# Mutating a minibinder against a Sphingomonadaceae phage tail protein

The target was a phage tail protein from Sphingomonadaceae.

Target sequence: MTDATTIDLRTVTLDTPVMRGEQTIASLQVRKPHGGELRGLSLSALLNLEYVALETLLTRVTIPPLIKQEVASLDPSDLIQLGSEIMDFLLPKAAKEALSPNG

Starting binder: DEEEEELDRQMEELERELKKVPPNPKMEKLYRRALYFVRIWKENKDDFSKRFRKLFLRFLLRFIRFVIEFFEEYRRAQ

Computed backbone of the complex, before any changes:
């Protein structure tokens, strides 16, 4: 069993790459938040796509980790795409298993 | 629950508007995501708690509205 090495990651290709000095970040991965990482965050705020909630969580779960200034500079489509990946992690598994292979 | 019924009606209206959005490579990821979440709602809503149903419908409205408005903004910039 290799559960420790099987991390649920979502790769997001950014429409507008993030510039980090000389480095360009053109894609990132989003991982499933651990329960502790959701502490202090409201599910309703995340579901309402409230910027501060998204910013806080994205600095925690992106790979490489984004800093707040980089989240603030994201193209709106990239921000919302990243938010949608987080929302998908929060859905009940049964609902996702019924639909994910087909959608 | 009058609020949930109103949110559901608004969601169905926005879904119809979303389906009118023409194909666009920049929108394709978001468009597919919006339809995915609509399908999740339609097939599973009875299994969600009453509070989660309203929260999820508000999410759907915001997400679908963003996709429609982003397409409109992108089209105007062309």
């Amino acid at each position: 069993m290799t559960d420790a090495t099987t991390i649920d990651l979502r790769t997001v290709t950014l429409d507008t790459p993030v510039m980090r000095g000389e480095q360009t970040i053109a894609s990132l991965q989003v991982r499933k938040p651990h329960g502790g990482e959701l502490r202090g965050l409201s599910l309703s705020a995340l579901l309402n796509l409230e910027y501060v909630a998204l910013e806080t969580l994205l600095t925690r779960v992106t790979i490489p980790p984004l800093i707040k200034q980089e989240v603030a500079s994201l193209d709106p489509s990239d921000l919302i795409q990243l938010g949608s990946e987080i929302m998908d992690f929060l859905l009940p598994k049964a609902a996702k298993e019924a639909l994910s292979p087909n959608g | 629950d009058e609020e949930e019924e109103e949110l559901d009606r608004q969601m169905e209206e926005l879904e119809r508007e979303l389906k009118k959005v023409p194909p666009n490579p920049k929108m394709e990821k978001l468009y597919r995501r919006a339809l995915y979440f609509v399908r999740i709602w339609k097939e599973n809503k009875d299994d969600f708690s009453k509070r989660f149903r309203k929260l999820f419908l508000r999410f759907l409205l915001r997400f679908i509205r963003f996709v429609i408005e982003f397409f409109e903004e992108y089209r105007r910039a062309q």

All structures and changes in binding described here were predicted by computation, and none was measured.

Trial 1. Two binder mutations went in together: leucine 55 to threonine and phenylalanine 63 to serine. Both residues sat on helix 3, Leu55 against target Ser44 and Leu47, and Phe63 against target Ile80 and Ser84. The variant came out far behind the starting design in the prediction. It could not be placed reliably on the target. Making two hydrophobic contacts small and polar probably removed too much buried surface.

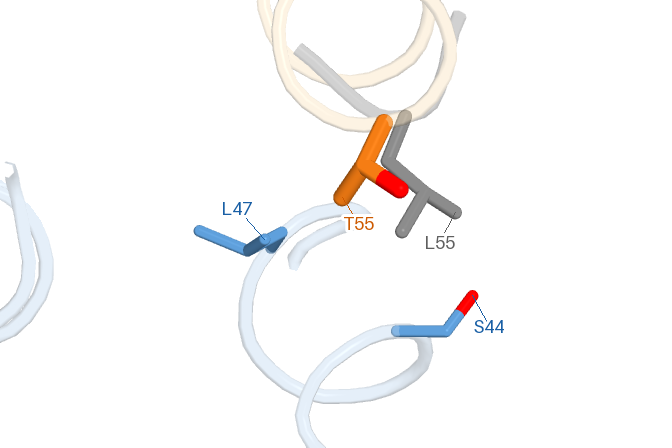
Leucine 55 to threonine, with the old side chain in gray, the new one in orange, and target Ser44 and Leu47 in blue. Dashes in these pictures mark polar contacts in a single prediction; the description keeps to bonds found in a majority of the models.

Trial 2. On binder helix 2, tyrosine 36 to arginine replaced a ring that lay against target Asp88 and hydrogen-bonded to it. This was predicted to destabilize the complex. The arginine formed a salt bridge with Asp88 but also approached target Arg10, and binder Lys29 lost its bonds to target Thr13 and Asp15. Repulsion between the arginines may have outweighed the new bridge.

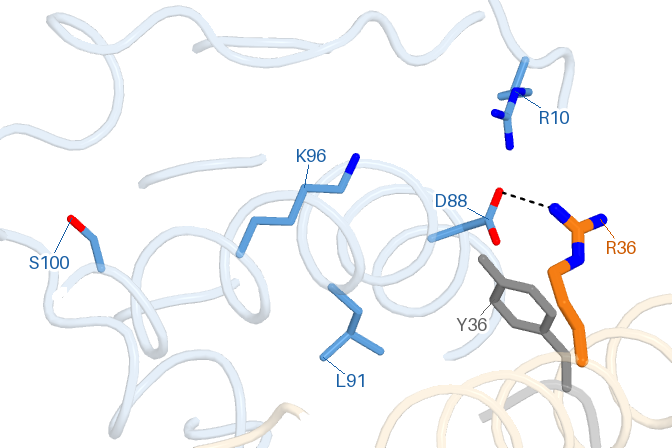
Tyrosine 36 to arginine, with target Arg10, Asp88, Leu91, Lys96 and Ser100.

Trial 3. Leucine 55 to arginine changed the binder residue resting on target Ser44 and Leu47. It came out behind in the prediction, leaving the starting design as the incumbent. Arg55 kept only the Leu47 contact, which suggested that a long, charged side chain fitted this patch less well than a compact hydrophobic one.

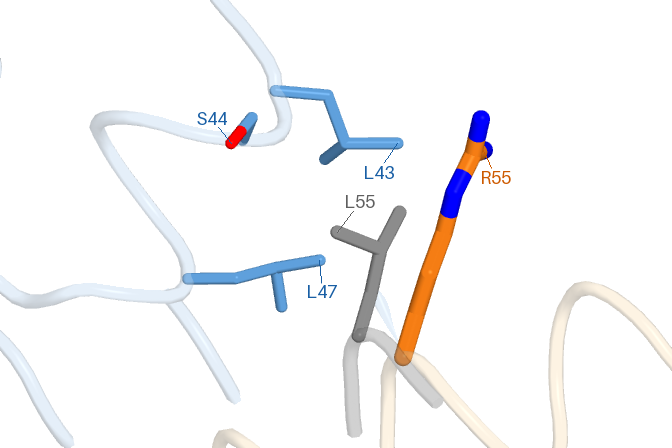
Leucine 55 to arginine, beside target Leu43, Ser44 and Leu47.

Trial 4. Aspartate 47 to phenylalanine altered a residue at the end of binder helix 2 that had no consistent contact with the target. The mutation was predicted to stabilize the complex greatly, and the variant became the incumbent. The ring lay across target Ala94, Ala95 and Ala98, while binder Arg39 and Glu43 gained hydrogen bonds to the backbone of target Ser100. Clustered alanines offer a shallow, nonpolar surface, and covering it with a flat ring probably supplied the gain.

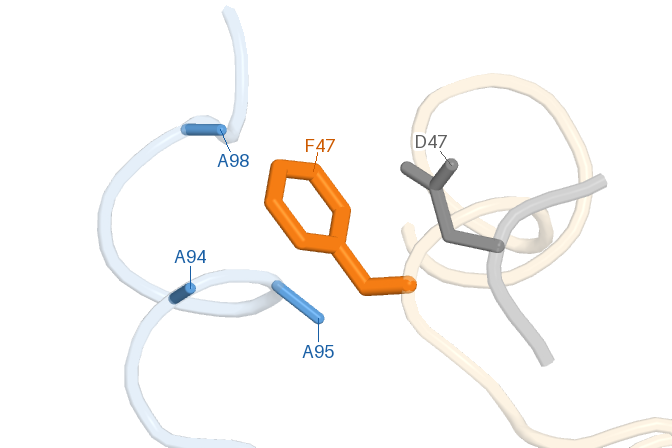
Aspartate 47 to phenylalanine, with target Ala94, Ala95 and Ala98.

Trial 5. Next came arginine 33 to lysine, on binder helix 2. The arginine had formed salt bridges with target Glu85 and Asp88, close to the like charge of target Arg10. The variant finished about level with the incumbent in the prediction and was not kept. Lys33 retained the Glu85 bridge, remained near Arg10 and traded Asp88 for contact with target Ser84, apparently an even exchange.

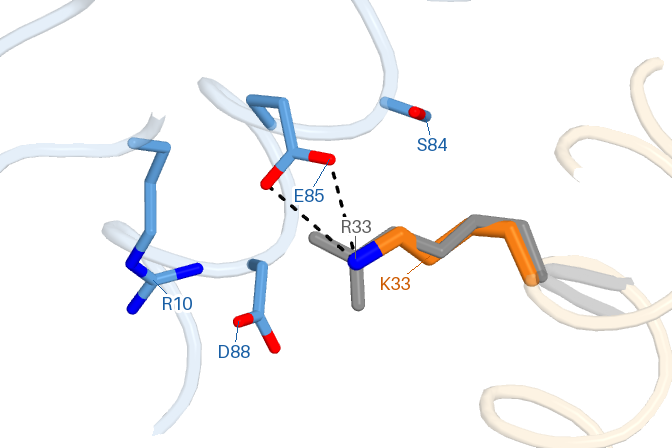
Arginine 33 to lysine, among target Arg10, Ser84, Glu85 and Asp88.

Trial 6. Phenylalanine 37 to methionine was paired with phenylalanine 59 to methionine. Binder Phe37 had touched target Ser84, Met87 and Leu91 from helix 2, and Phe59 had touched target Leu47, Leu49 and Met87 from helix 3. The prediction put the pair far behind, with no dependable binding pose. Methionine is hydrophobic too, so the bulk or rigidity of at least one ring probably mattered.

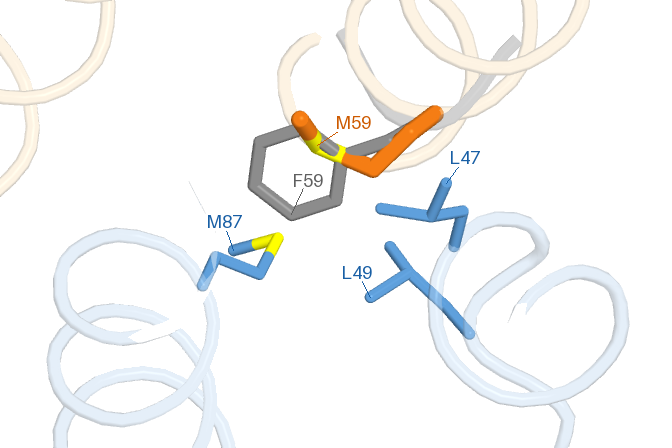
Phenylalanine 59 to methionine, with target Leu47, Leu49 and Met87.

Trial 7. Glutamate 43 to glutamine neutralized a residue on binder helix 2 that touched target Leu99 and hydrogen-bonded to the backbone of target Ser100. Predicted stability was essentially unchanged, and the incumbent stayed. Gln43 kept both interactions and also reached target Gly103, so the negative charge seemed dispensable.

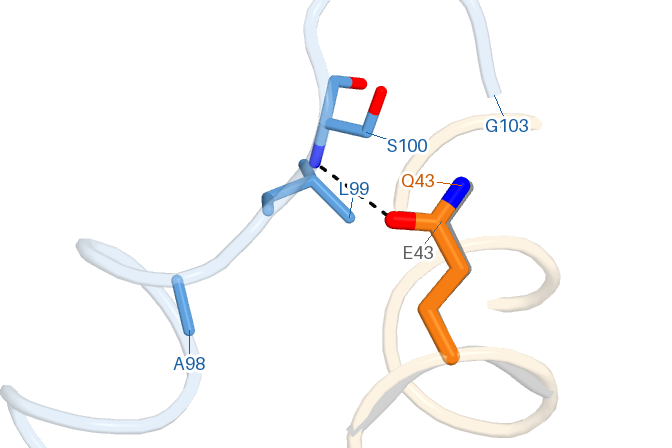
Glutamate 43 to glutamine, near target Ala98, Leu99, Ser100 and Gly103.

Trial 8. Arginine 33 to lysine returned, alongside phenylalanine 66 to isoleucine. Binder Arg33 had bridged target Glu85 and Asp88, while Phe66, on helix 3, had covered target Pro76, Ser77 and Ile80. The pair came out ahead in the prediction, and both were carried forward. Lys33 behaved as in trial 5. Ile66 touched only Ile80, but binder Phe70 now also reached Pro76 and Ile80. Since the lysine alone had been neutral, the gain likely came from the isoleucine or the combination, perhaps because a smaller neighbor let Phe70 settle against the target.

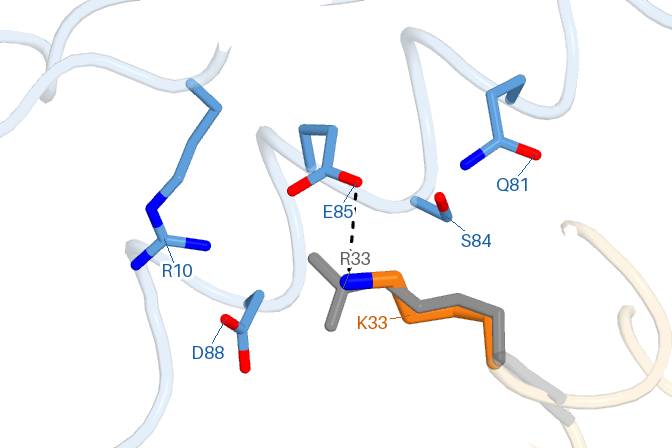
Arginine 33 to lysine, with target Arg10, Gln81, Ser84, Glu85 and Asp88.

Trial 9. This trial combined tyrosine 36 to leucine with phenylalanine 56 to arginine. Binder Tyr36 had hydrogen-bonded to target Asp88 and touched target Leu99, and Phe56, on helix 3, had leaned on target Leu91. A large destabilization was predicted, and the model gave no trustworthy pose. Either the lost hydrogen bond or a charge in the hydrophobic face could have contributed.

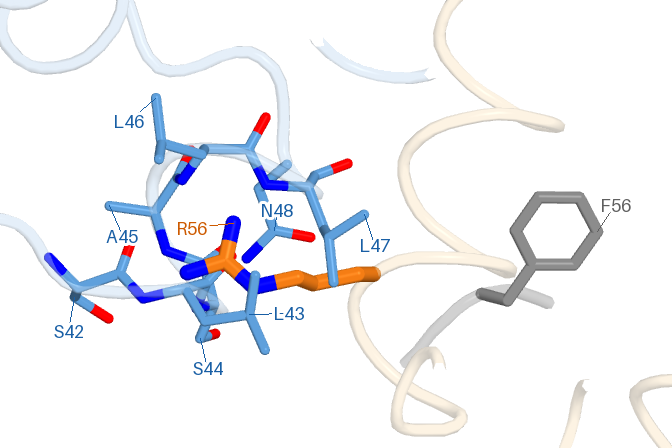
Phenylalanine 56 to arginine, with the variant laid onto the earlier design's pose and target residues Ser42 through Asn48 drawn.

Trial 10. Phenylalanine 70 to tryptophan enlarged the ring on binder helix 3 that met target Pro76, Ser77 and Ile80. The variant fell behind the incumbent in the prediction. Trp70 touched the same three residues, but binder Ile66 lost contact with Ile80. The larger ring may have crowded its neighbor without finding a new partner.

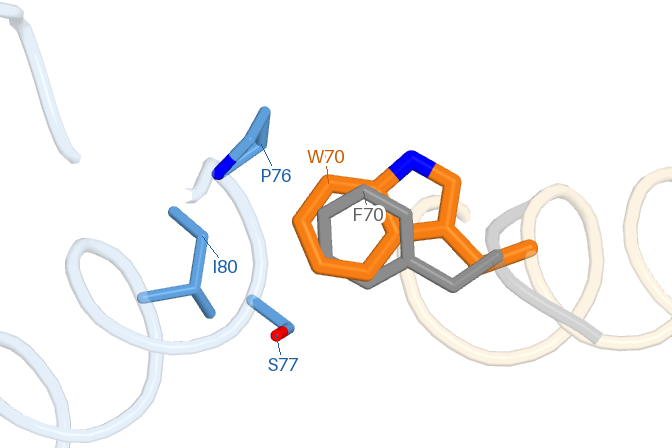
Phenylalanine 70 to tryptophan, beside target Pro76, Ser77 and Ile80.

Trial 11. Asparagine 44 to glycine removed a side chain from binder helix 2 that touched target Ala95 and Ala98 and hydrogen-bonded to the Ala95 backbone. This was predicted to stabilize the complex and gave a new incumbent. Gly44 only grazed the two alanines. Further along the helix, binder Lys26 took over from Lys29 at target Thr13 and Asp15, and also reached target Ser77. The local contacts did not explain the gain, though a small shift of the whole helix might have.

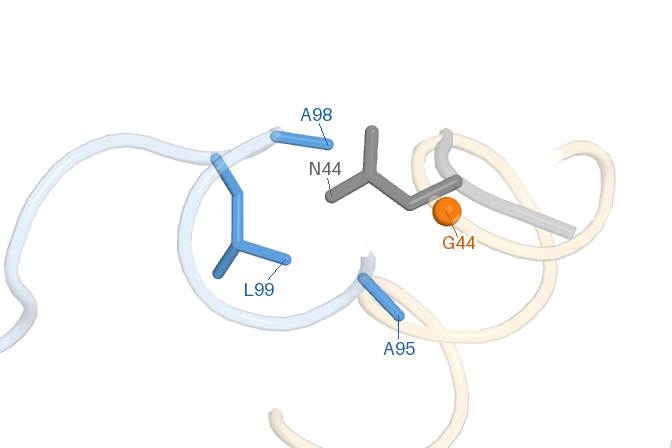
Asparagine 44 to glycine, with target Ala95, Ala98 and Leu99.

Trial 12. Leucine 30 to lysine changed a residue on binder helix 2 that rested on target Gln81. It came out far behind in the prediction. Lys30 made a salt bridge with target Asp15 and hydrogen bonds with target Ser77 and Gln81. Binder Lys26 also bridged to Asp15, but lost target Thr13, Ser77 and Asp78. The two lysines may have competed for one site, so that the new polar bonds cost a better arrangement.

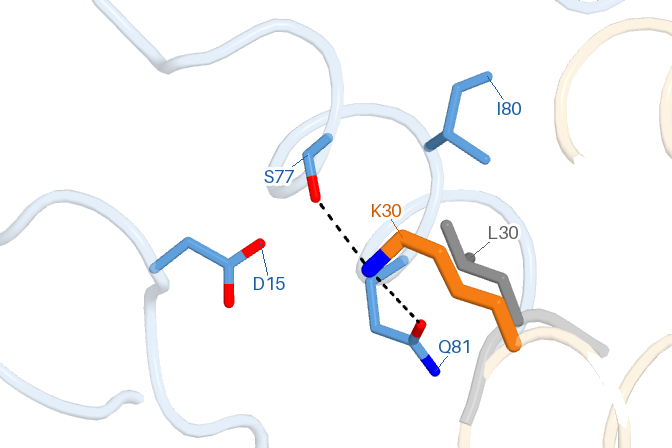
Leucine 30 to lysine, among target Asp15, Ser77, Ile80 and Gln81.

Trial 13. Leucine 30 to glutamine accompanied leucine 55 to arginine. Binder Leu30 had contacted target Gln81, and Leu55 had contacted target Leu43, Ser44 and Leu47. Together the mutations were predicted to destabilize the complex severely. Gln30 just brushed target Ser77, Arg55 kept only Leu47, and binder Lys26 lost its hydrogen bond to target Thr13. The arginine had already lost in trial 3, though the glutamine's share was not isolated.

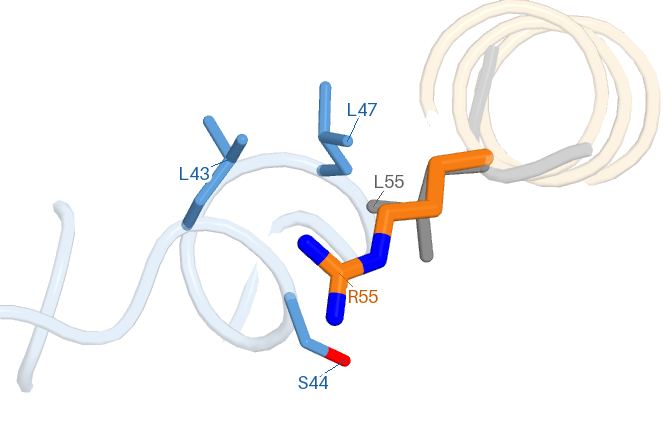
Leucine 55 to arginine, with target Leu43, Ser44 and Leu47.

Trial 14. Binder helix 3 received phenylalanine 56 to threonine and arginine 62 to methionine, at residues that had touched target Leu91 and Asn48, respectively. In the prediction, the variant trailed far behind. Thr56 met target Met87 instead, Met62 kept Asn48 and added target Leu49, and binder Phe52 also came away from Leu91. Uncovering that leucine was a plausible cause, but neither mutation was tested alone.

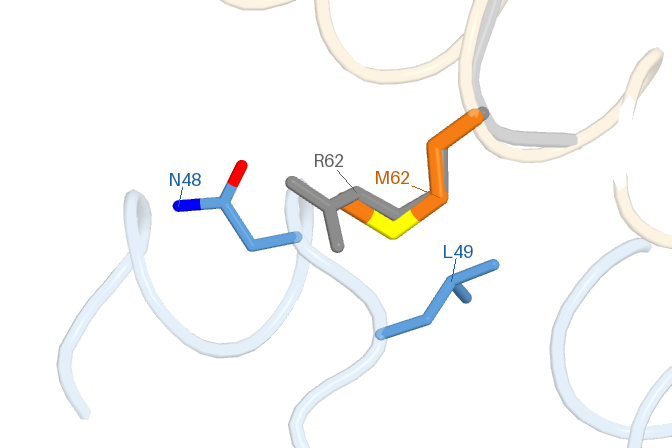
Arginine 62 to methionine, beside target Asn48 and Leu49.

Trial 15. The mutations were lysine 26 to leucine and phenylalanine 59 to leucine. Binder Lys26 had made a salt bridge with target Asp78 and hydrogen bonds with target Thr13 and Gln81, while Phe59 had sat on target Leu47, Leu49 and Met87. The pair was predicted to be strongly destabilizing. Leu26 scarcely reached target Asp15. Leu59 kept the ring's partners, but binder Phe52 lost target Leu43, Leu47 and Pro92. The cost could have come from the missing polar bonds, the looser packing or both.

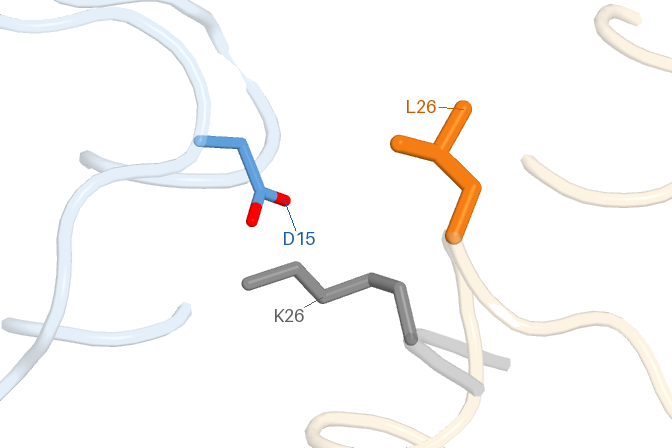
Lysine 26 to leucine near target Asp15, with the old binder laid onto the new pose.

Trial 16. Phenylalanine 48 to leucine, in the binder's loop, was combined with phenylalanine 63 to leucine. The first ring had touched target Pro92 and Ala95, and the second target Ile80 and Ser84. This variant came out behind in the prediction. Binder Leu48 retained only Pro92, and Leu63 made marginal contact with Ile80. Leucine probably lacked the reach of a ring at one or both sites.

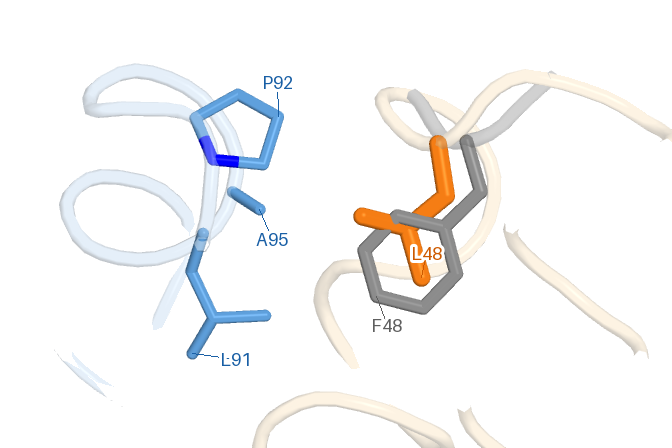
Phenylalanine 48 to leucine, with target Leu91, Pro92 and Ala95.

Trial 17. Leucine 30 to lysine was tried with phenylalanine 47 to leucine. Binder Leu30 had touched target Gln81, and Phe47 had spanned target Ala94, Ala95 and Ala98. The prediction placed the variant far behind the incumbent. The new leucine reached only Ala94, and binder Lys26 lost the same partners as in trial 12. Lys30 alone had caused a large loss, so the cost of removing the ring remained uncertain.

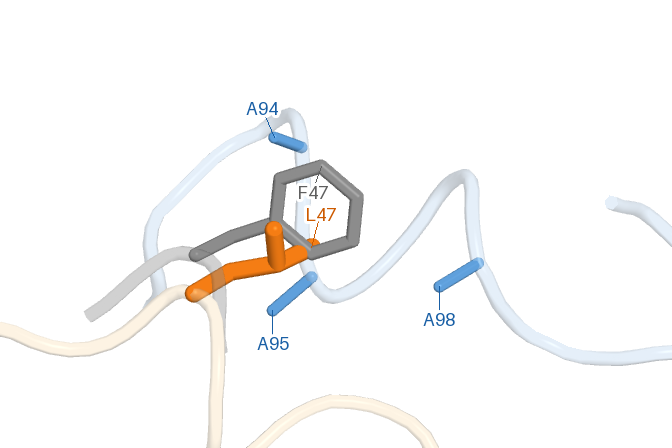
Phenylalanine 47 to leucine, beside target Ala94, Ala95 and Ala98.

Trial 18. Phenylalanine 52 to arginine replaced a ring on binder helix 3 that lay among target Leu43, Leu47, Leu91 and Pro92. It was predicted to destabilize the complex. Arg52 kept Pro92 and hydrogen-bonded to the backbone of target Leu90, but left all three leucines. The new bond apparently did not repay the lost hydrophobic packing.

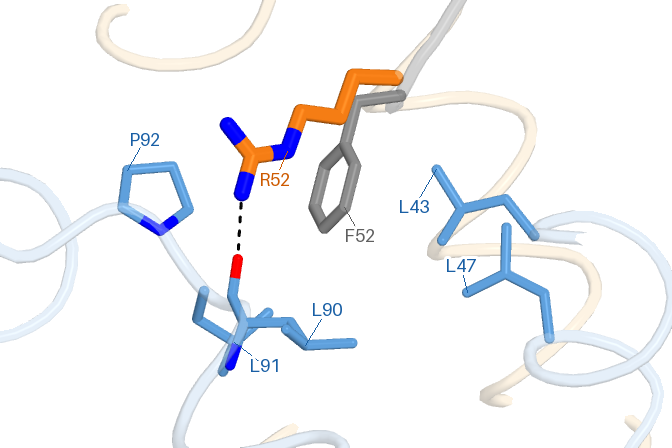
Phenylalanine 52 to arginine, among target Leu43, Leu47, Leu90, Leu91 and Pro92.

Trial 19. Arginine 62 to lysine changed the binder residue lying against target Asn48. The prediction was roughly a tie, so the incumbent remained. Lys62 kept that contact and added a hydrogen bond to the Asn48 backbone, while binder Ile40 lost target Ala95. Either long, basic side chain seemed to serve.

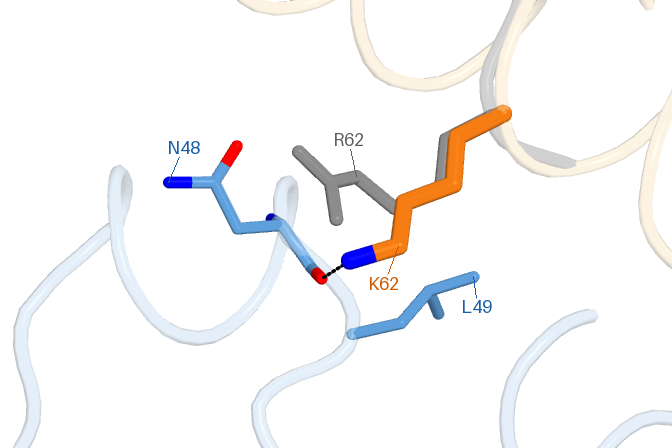
Arginine 62 to lysine, with target Asn48 and Leu49.

The best design overall was the incumbent from trial 11, carrying arginine 33 to lysine, asparagine 44 to glycine, aspartate 47 to phenylalanine and phenylalanine 66 to isoleucine. It came out far ahead of the start in the prediction, with a confidently modelled interface.

Final binder: DEEEEELDRQMEELERELKKVPPNPKMEKLYRKALYFVRIWKEGKDFFSKRFRKLFLRFLLRFIRIVIEFFEEYRRAQ

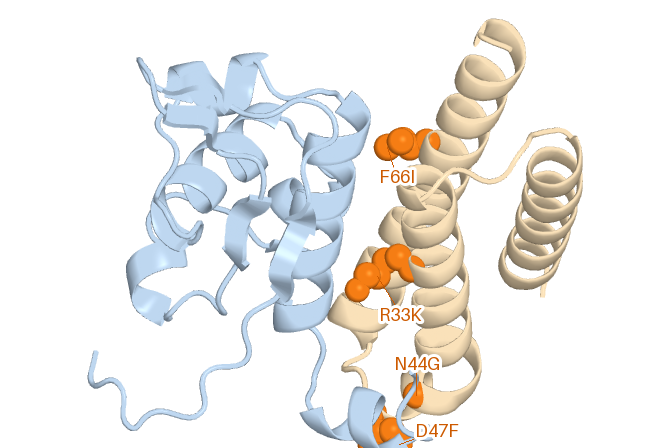
The final complex, with the target in pale blue, the binder in pale orange and the side chains that differ from the start as orange spheres.

Against this target, the predictions favored a broad hydrophobic face built from two helices. Binder Phe37, Ile40, Phe52, Leu55, Phe56 and Phe59 covered the patch formed by target Leu43, Leu47, Met87 and Leu91, with binder Phe48 and Phe63 on either side. The largest gain came from extending that face with a ring at binder position 47, over the target's alanines, and glycine was preferred to asparagine nearby at 44. Around target Ile80, moderate bulk did best, with isoleucine at binder position 66 and phenylalanine at 70.

Along the polar edge, the favored binder had Lys26 reaching target Asp78 and Gln81, an uncharged Leu30 beside it, and Tyr36 on target Asp88. Binder positions 33 and 62 accepted lysine or arginine, and 43 accepted glutamate or glutamine. The predictions argued against arginine at 36, 52 or 55, lysine at 30 and tryptophan at 70, even where a new salt bridge or hydrogen bond appeared. They also disfavored replacing the rings at 37, 48, 56, 59 and 63, although that evidence came only from paired mutations.